The target is a RelE/StbE family mRNA interferase toxin from a type II toxin-antitoxin system of Rudanella.

Target sequence: MQYTIAWTENARDEIRAILDYMLDHWEDGVTNRLADEIQKVADQLSAFPYLGIQHERYSSLRLIRVKPYYRLLYTVVEEKKEVLILNVLDTRQQ

Starting nanobody, numbered sequentially rather than by an antibody scheme: QVQLVESGGGLVQAGGSLRLSCAASRRIRRGNTMAWFRQAPGKEREFVAKIMEIPPEETYGDSVKGRFTISRDNAEYLVYLQMDSLKPEDTAVYYCAAIRGVRSAETASQYNYWGQGTQVTVSS

Predicted starting complex, target first:
Amino acid sequence: MQYTIAWTENARDEIRAILDYMLDHWEDGVTNRLADEIQKVADQLSAFPYLGIQHERYSSLRLIRVKPYYRLLYTVVEEKKEVLILNVLDTRQQ
Amino acid sequence: QVQLVESGGGLVQAGGSLRLSCAASRRIRRGNTMAWFRQAPGKEREFVAKIMEIPPEETYGDSVKGRFTISRDNAEYLVYLQMDSLKPEDTAVYYCAAIRGVRSAETASQYNYWGQGTQVTVSS
């Protein structure tokens, strides 16, 4: 069965900030491709919620890459059949 | 070439329901914010509802919250507006609109693409 994808308010704010910054500084095509990549990863997680790698410190958290430079930090809430996206991380700042 | 085409308008009695549809010709991108606006005679266009894909979110104008529902079928690039408990004050031309890209806005001037509109008339 497919899992529902949910975003915390923090994750929503983070992705809006990333997209808005890119729209101000890049051609729309670049930003729109990032949005497409995020949607593809969300679709993958809906079908395969455990596809991301486990976080090194917090075993209930997982990370999955979004091209070109981002990761989604998420957890799976099994009782709701839900993937909850917690943060959008820029891998260049690790 | 992007065109938005609304359908489903018409005459309905107060308390009734209508469902509007908006179809995009040739590729509005999946991340685009889609919205409904309406314009009654002699008034400015009023924000009705918007739907975003990234992040997923639906937002409603205060005058329609609880009565109208925006939804989408991304496979067919269709956006719907289900209008329930209609009132004579809902009488207007309803416009489908989209933002180029993934911006989020409730102000008509921020929207790049517009349909020609569909008339909704609610009789008392």

All structures and effects on binding here are computed from a model of the interface, not measured.

What does Thr107Ser do in the binder's CDR3?

Prediction: The mutant ranks better and becomes the parent, the design on which further mutations are made. Neither threonine nor serine keeps in touch with the target, so contacts do not explain the benefit of removing this methyl group.

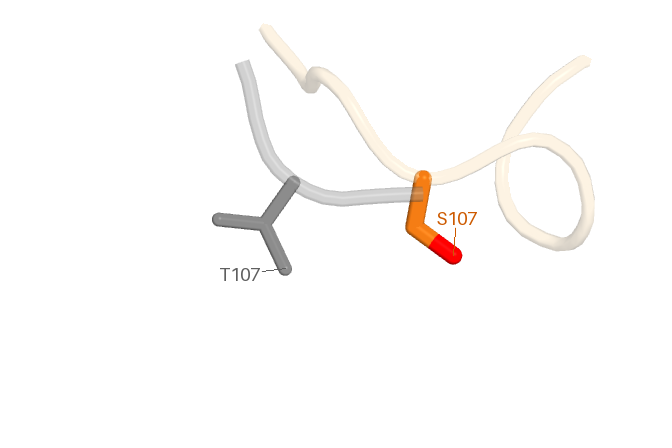
Thr107Ser, with the old side chain gray and the new one orange; target residues, blue in close-ups, are too distant to appear. Throughout, dashed lines are the polar contacts of just the one model drawn; the text follows the consensus of the predictions, so the two can differ.

How do Arg29Lys in CDR1 and Gly101Leu and Arg103Glu in CDR3 fare together?

Prediction: Computed binding falls sharply, with no reliable pose, so the parent stays. Its Arg29 forms a salt bridge with target Asp36, Gly101 grazes target Asn32, and Arg103 lies against target Leu23 while pairing with Asp28. Glutamate at 103 would put like charges together, a plausible but unisolated cause.

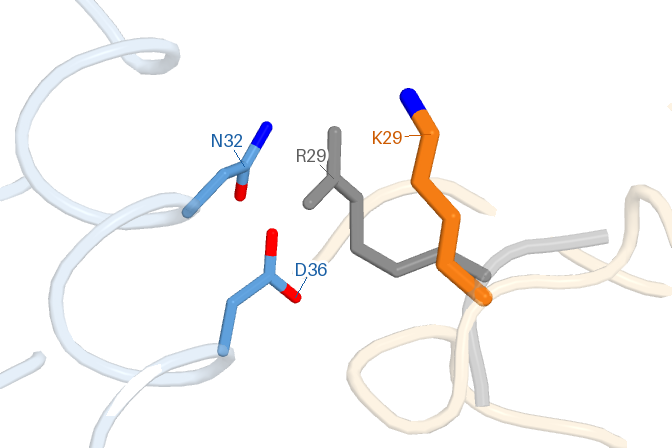
Arg29Lys laid onto the parent's pose, with target Asn32 and Asp36.

What about Gly101Arg alone?

Prediction: This mutant is far less likely to bind, by the model, and is dropped. Glycine sits close to target Asn32, and with arginine there the binder finds no dependable placement. A long side chain may not fit in this arrangement of the loop.

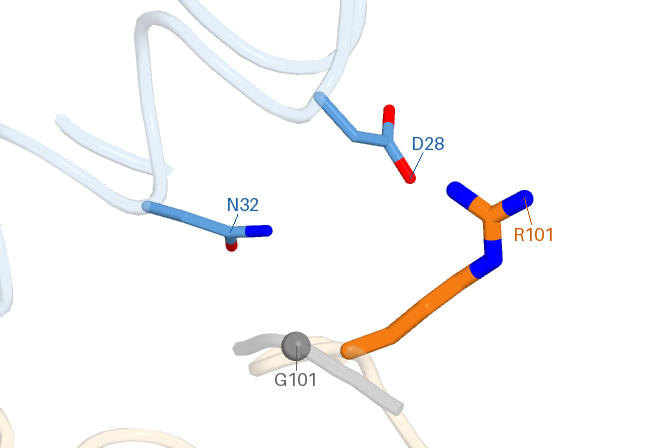
Gly101Arg laid onto the parent's pose, with target Asp28 and Asn32.

What follows from Arg30Ile in CDR1 with Gly101Ala and Arg103Trp?

Prediction: The mutant ranks far worse, lacks a convincing pose and is set aside. The parent's Arg30 rests on target Gln39 and pairs with Asp43, while Arg103 pairs with target Asp28. Neutral replacements cannot form those salt bridges, though the added methyl at 101, beside target Asn32, could also contribute.

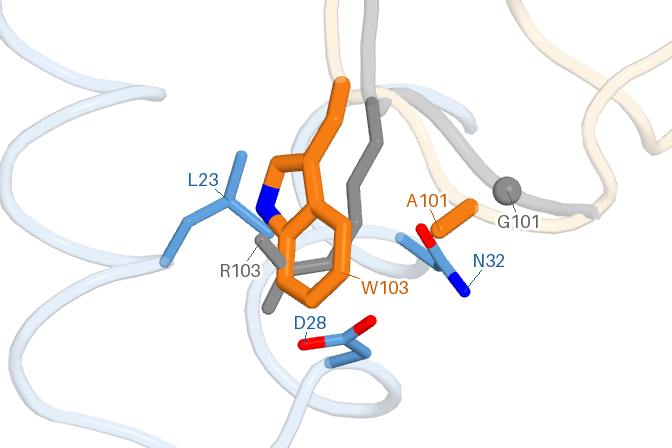
Arg103Trp and Gly101Ala laid onto the parent's pose, with target Leu23, Asp28 and Asn32.

How does the binder respond to Arg29Tyr with Glu53Gly in CDR2?

Prediction: It is predicted to bind worse, and the parent is kept. Tyr29 has no lasting contact to replace arginine's salt bridge with target Asp36, and binder Arg30 comes off target Gln39. Position 53 only brushes that glutamine before and after. The CDR1 losses may explain the drop, although glycine could also loosen CDR2.

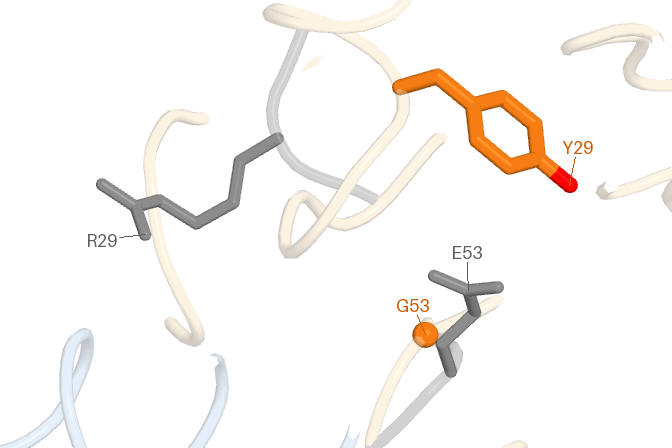
Arg29Tyr and Glu53Gly, with the parent laid onto the new pose and no target residue near enough to draw.

What happens when Ile54Val in CDR2 joins Gly101Arg and Val102Phe in CDR3?

Prediction: Computed binding goes up, and this mutant becomes the parent. Val102 touched target Ala35 and made a backbone hydrogen bond to Asn32. Phe102 spreads across target Arg16, Leu19, Leu23, Thr31 and Ala35, a largely nonpolar patch suited to a ring, with backbone hydrogen bonds to Arg16 and Asp20. Arg101 forms salt bridges with target Asp20 and Asp24. Val54 retains isoleucine's contact with target Ile38, adding Leu19 and a backbone hydrogen bond to Arg16. In CDR1, Arg30 leaves target Gln39 and Asp43 and takes over Asp36 from binder Arg29.

Gly101Arg ranked far worse alone, so its effect depends on its companions, which may reposition the loop toward the acidic residues.

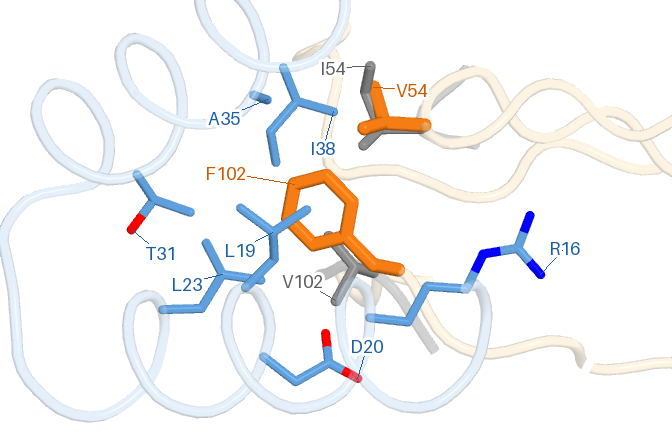
Val102Phe and Ile54Val, with the preceding parent laid onto the new pose, beside target Arg16, Leu19, Asp20, Leu23, Thr31, Ala35 and Ile38.

What is the effect of Phe102Asn?

Prediction: It is predicted to destabilize the complex severely, leaving no trustworthy pose, and Phe102 stays. A small polar amide probably cannot cover target Leu19, Leu23 and Ala35 as the ring does. This single mutation shows how much the modelled complex relies on position 102.

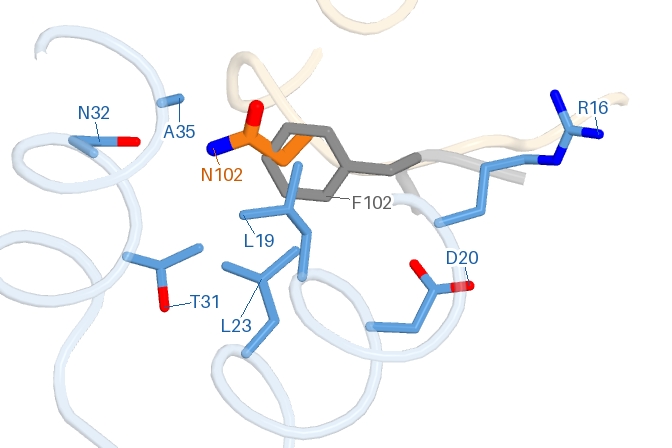
Phe102Asn, with target Arg16, Leu19, Asp20, Leu23, Thr31, Asn32 and Ala35.

How do Met52Ile and Glu53Ser in CDR2 combine with Ser104Val in CDR3?

Prediction: The mutant is predicted to bind better, and all three mutations are carried forward. Their own contacts change little: 52 still leans on target Arg16, 53 skims target Gln39, and 104 stays clear. Elsewhere, binder Arg29 and Gly31 engage target Asn32 and binder Glu57 meets target Arg16, while Val54 and Phe102 lose their backbone hydrogen bonds to that arginine. The benefit may come from the loops settling differently.

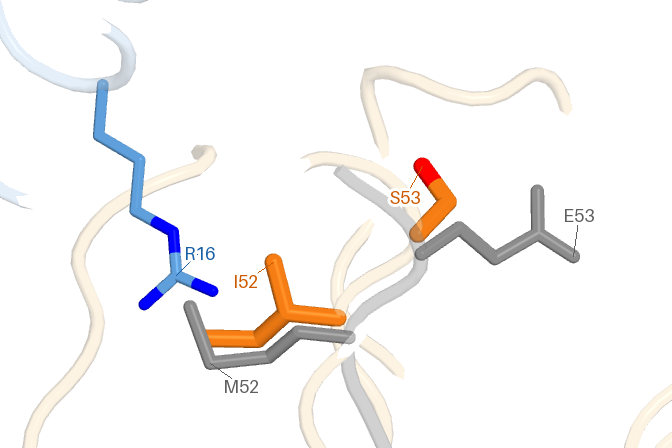
Met52Ile and Glu53Ser, with target Arg16.

What do Arg29Asn and Arg101Lys do?

Prediction: Computed binding is about unchanged, and the parent stays. Asn29 keeps the contact with target Asn32 and adds a hydrogen bond to Asp28. Lys101, though still positive, loses the salt bridge with target Asp24 and only grazes Asp20 and Leu23. Gains and losses may cancel, or neither may matter much.

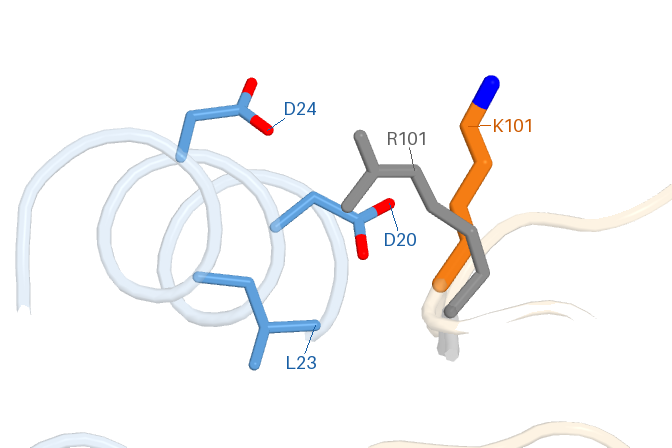
Arg101Lys, with target Asp20, Leu23 and Asp24.

What comes of Pro55Glu in CDR2 with Arg103Ser?

Prediction: The mutant ranks far worse and is discarded. Pro55 nestles among target Trp7, Arg12, Ile15 and Arg16, whereas glutamate keeps only Trp7. Ser103 hydrogen-bonds to target Asp20 but gives up arginine's salt bridge there and its packing against Arg16 and Ala17. CDR1 loses contacts too. Despite the target arginines nearby, position 55 seems to favor a compact ring over a negative charge, though Arg103Ser may share the responsibility.

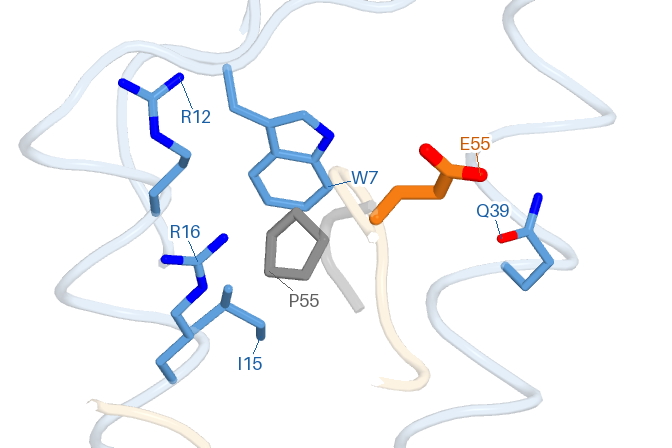
Pro55Glu, with target Trp7, Arg12, Ile15, Arg16 and Gln39.

How do Val54Phe, Pro56Leu and Phe102Arg fare?

Prediction: Computed binding drops steeply, no credible pose emerges, and the parent is retained. Its Val54 fits against target Ala35 and Ile38, and Pro56 touches target Trp7 with a backbone hydrogen bond to Arg12. Larger residues could crowd these spots, while Arg102 would bring a charge to the leucine patch that phenylalanine covers.

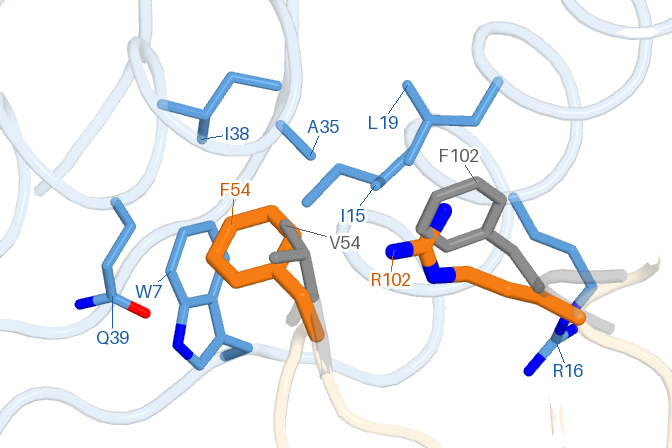
Phe102Arg and Val54Phe, with target Trp7, Ile15, Arg16, Leu19, Ala35, Ile38 and Gln39.

What if Arg29Tyr comes with Ile52Asn and Phe102Ser?

Prediction: Binding is far less likely, by the model, which cannot place the mutant with confidence; it is dropped. In the parent, Arg29 touches target Asn32, Ile52 touches target Arg16, and Phe102 spans the nonpolar patch. Losing the ring could be enough, judging from Phe102Asn.

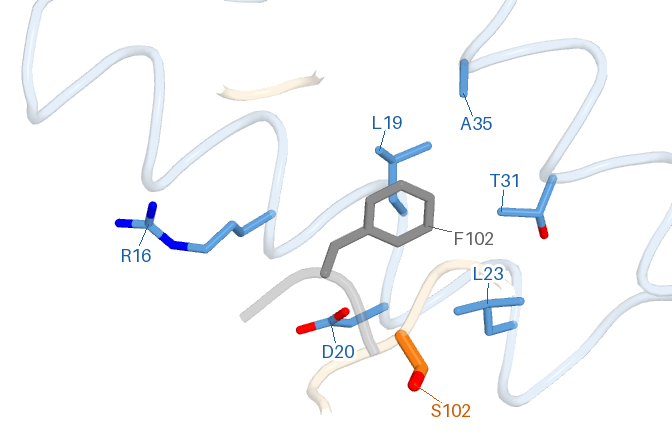
Phe102Ser, with target Arg16, Leu19, Asp20, Leu23, Thr31 and Ala35.

What do Val54Thr, Arg100Glu and Arg103Pro do together?

Prediction: They are predicted to destabilize the complex greatly, with no settled pose, and none is kept. In CDR3, the parent's Arg100 lies along target Leu23 and pairs with Asp28, while Arg103 pairs with target Asp20. Glutamate would probably repel Asp28, proline removes a charge and constrains the backbone, and threonine brings a hydroxyl toward target Ala35 and Ile38. Their shares cannot be separated.

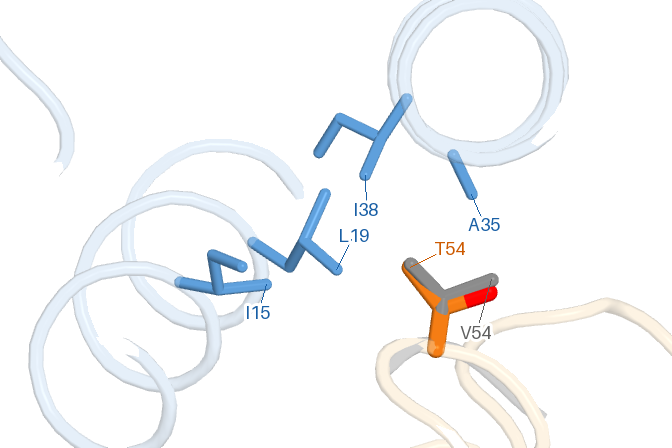
Val54Thr, with target Ile15, Leu19, Ala35 and Ile38.

Does Gln110Asp in CDR3 make a difference?

Prediction: The mutant ranks about level with the parent, which stays. Neither residue holds any contact with the target, which may be why the added negative charge is tolerated.

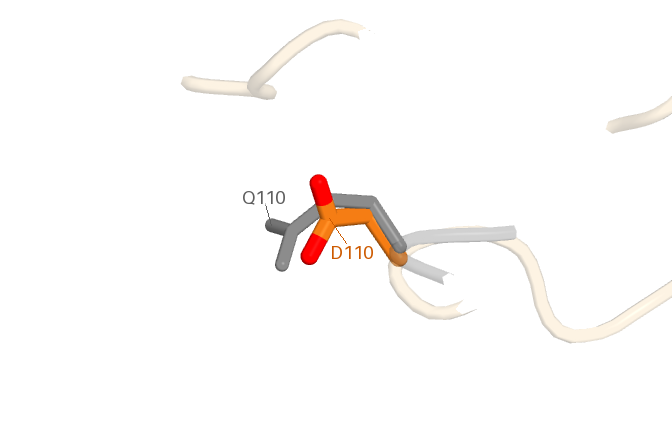
Gln110Asp, with no target residue close enough to draw.

What about Gly31Leu in CDR1 with Ile99Thr in CDR3?

Prediction: The pair is predicted to stabilize the complex, giving a new parent. Leu31 loses glycine's backbone hydrogen bond to target Asn32, and neither new residue steadily touches the target. The neighbors shift, however: binder Arg29 leaves target Asn32 for a salt bridge with Asp28, and binder Arg30 moves its packing from target Ala35 and Asp36 to Asn32. An indirect effect on loop shape is plausible.

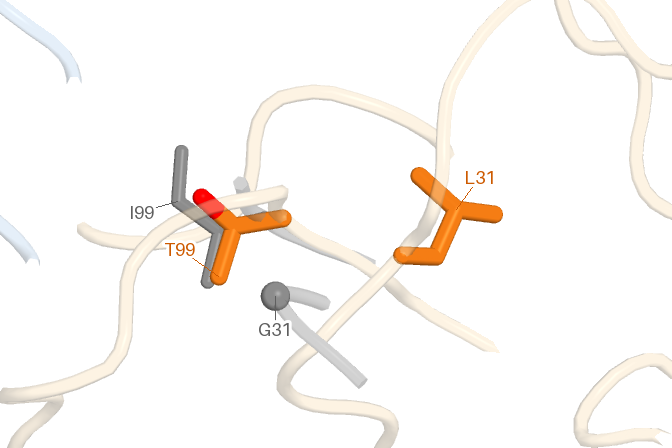
Gly31Leu and Ile99Thr, with the preceding parent laid onto the new pose and no target residue within drawing range.

How do Arg30Pro, Arg101Gln and Phe102His fare?

Prediction: The mutant is predicted to bind much worse and is not kept. Pro30 touches target Asp28 but loses arginine's hold on Asn32 and Asp36. Gln101 stays against target Asp20 without the salt bridge to Asp24. His102 retains target Arg16 and Leu19 and adds a hydrogen bond to Asp20, yet no longer reaches Leu23 or Ala35. The new contacts apparently cannot repay the lost charge pairs and nonpolar coverage.

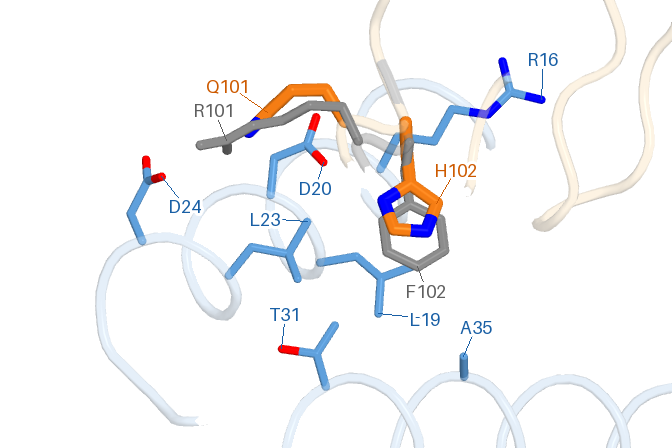
Phe102His and Arg101Gln, with target Arg16, Leu19, Asp20, Leu23, Asp24, Thr31 and Ala35.

What does Arg29Val do alone?

Prediction: Computed binding hardly moves, so the parent remains. The salt bridge with target Asp28 disappears, while binder Pro56 gains contact with target Trp7. That bridge seems dispensable here, perhaps because binder Arg100 also pairs with Asp28.

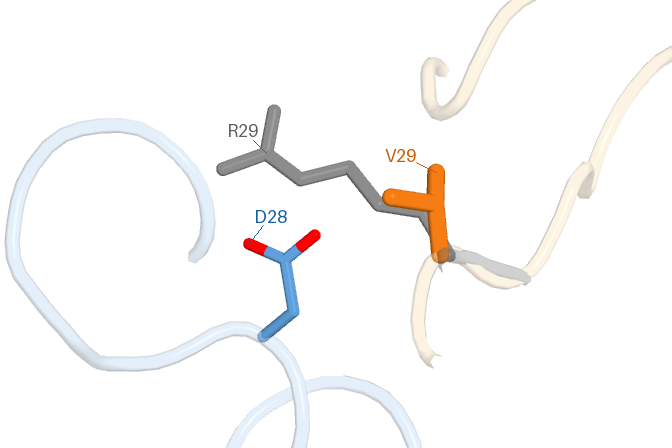
Arg29Val, with target Asp28.

And Ala105Gly in CDR3?

Prediction: It ranks about the same and is not adopted. Position 105 stays off the target with or without its methyl group. Binder Pro56 again picks up target Trp7, with no evident benefit.

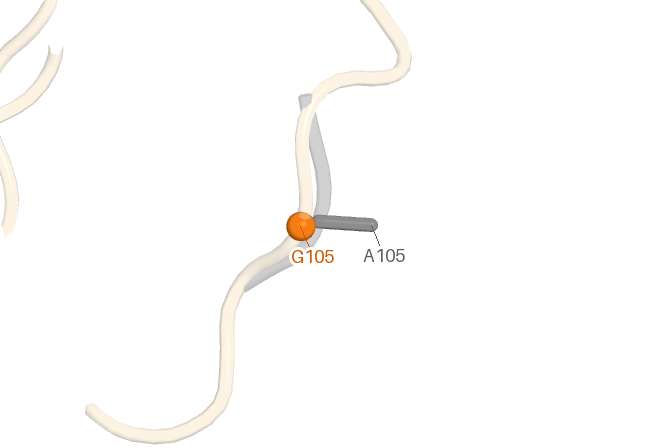
Ala105Gly, with no target residue near enough to show.

The best design overall carries Gly31Leu, Met52Ile, Glu53Ser, Ile54Val, Ile99Thr, Gly101Arg, Val102Phe, Ser104Val and Thr107Ser. It ranks far better than the starting nanobody, and its interface is modelled with confidence.

Final sequence: QVQLVESGGGLVQAGGSLRLSCAASRRIRRLNTMAWFRQAPGKEREFVAKIISVPPEETYGDSVKGRFTISRDNAEYLVYLQMDSLKPEDTAVYYCAATRRFRVAESASQYNYWGQGTQVTVSS

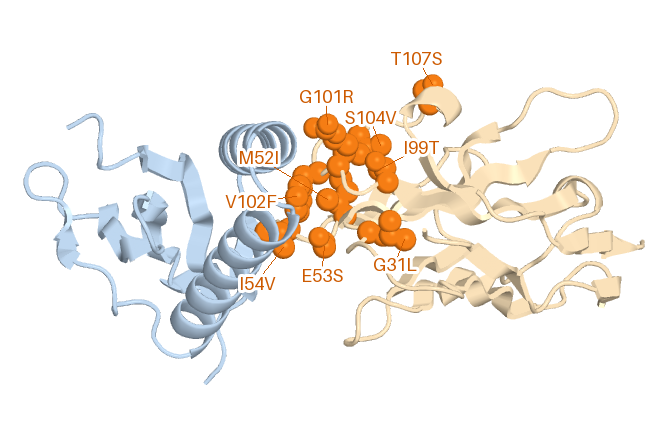
The whole final complex, with the target pale blue, the binder pale orange and side chains that differ from the start as orange spheres.

On this largely helical site, the predictions favor a nonpolar center flanked by matched charges. The clearest preference is for phenylalanine at binder position 102, covering target Arg16, Leu19, Leu23 and Ala35. In CDR2, they favor a compact nonpolar residue at 54 against target Ala35 and Ile38, and proline at 55 against target Trp7, Arg12, Ile15 and Arg16. Binder Glu57 complements those two arginines, though it was never varied.

Around this center, the favored design sets binder Arg30, Arg100, Arg101 and Arg103 against target Asp36, Asp28, Asp24 and Asp20, respectively. Arg101 is favored only in the context that arrived with Val54 and Phe102, and binder positions 29, 105 and 110 allow some variation. The predictions argue against polar or charged residues at 102 and, on evidence from combined mutations only, against bulk or polarity at 54, replacing Pro55, and neutralizing or reversing the charges at 30, 100 and 103.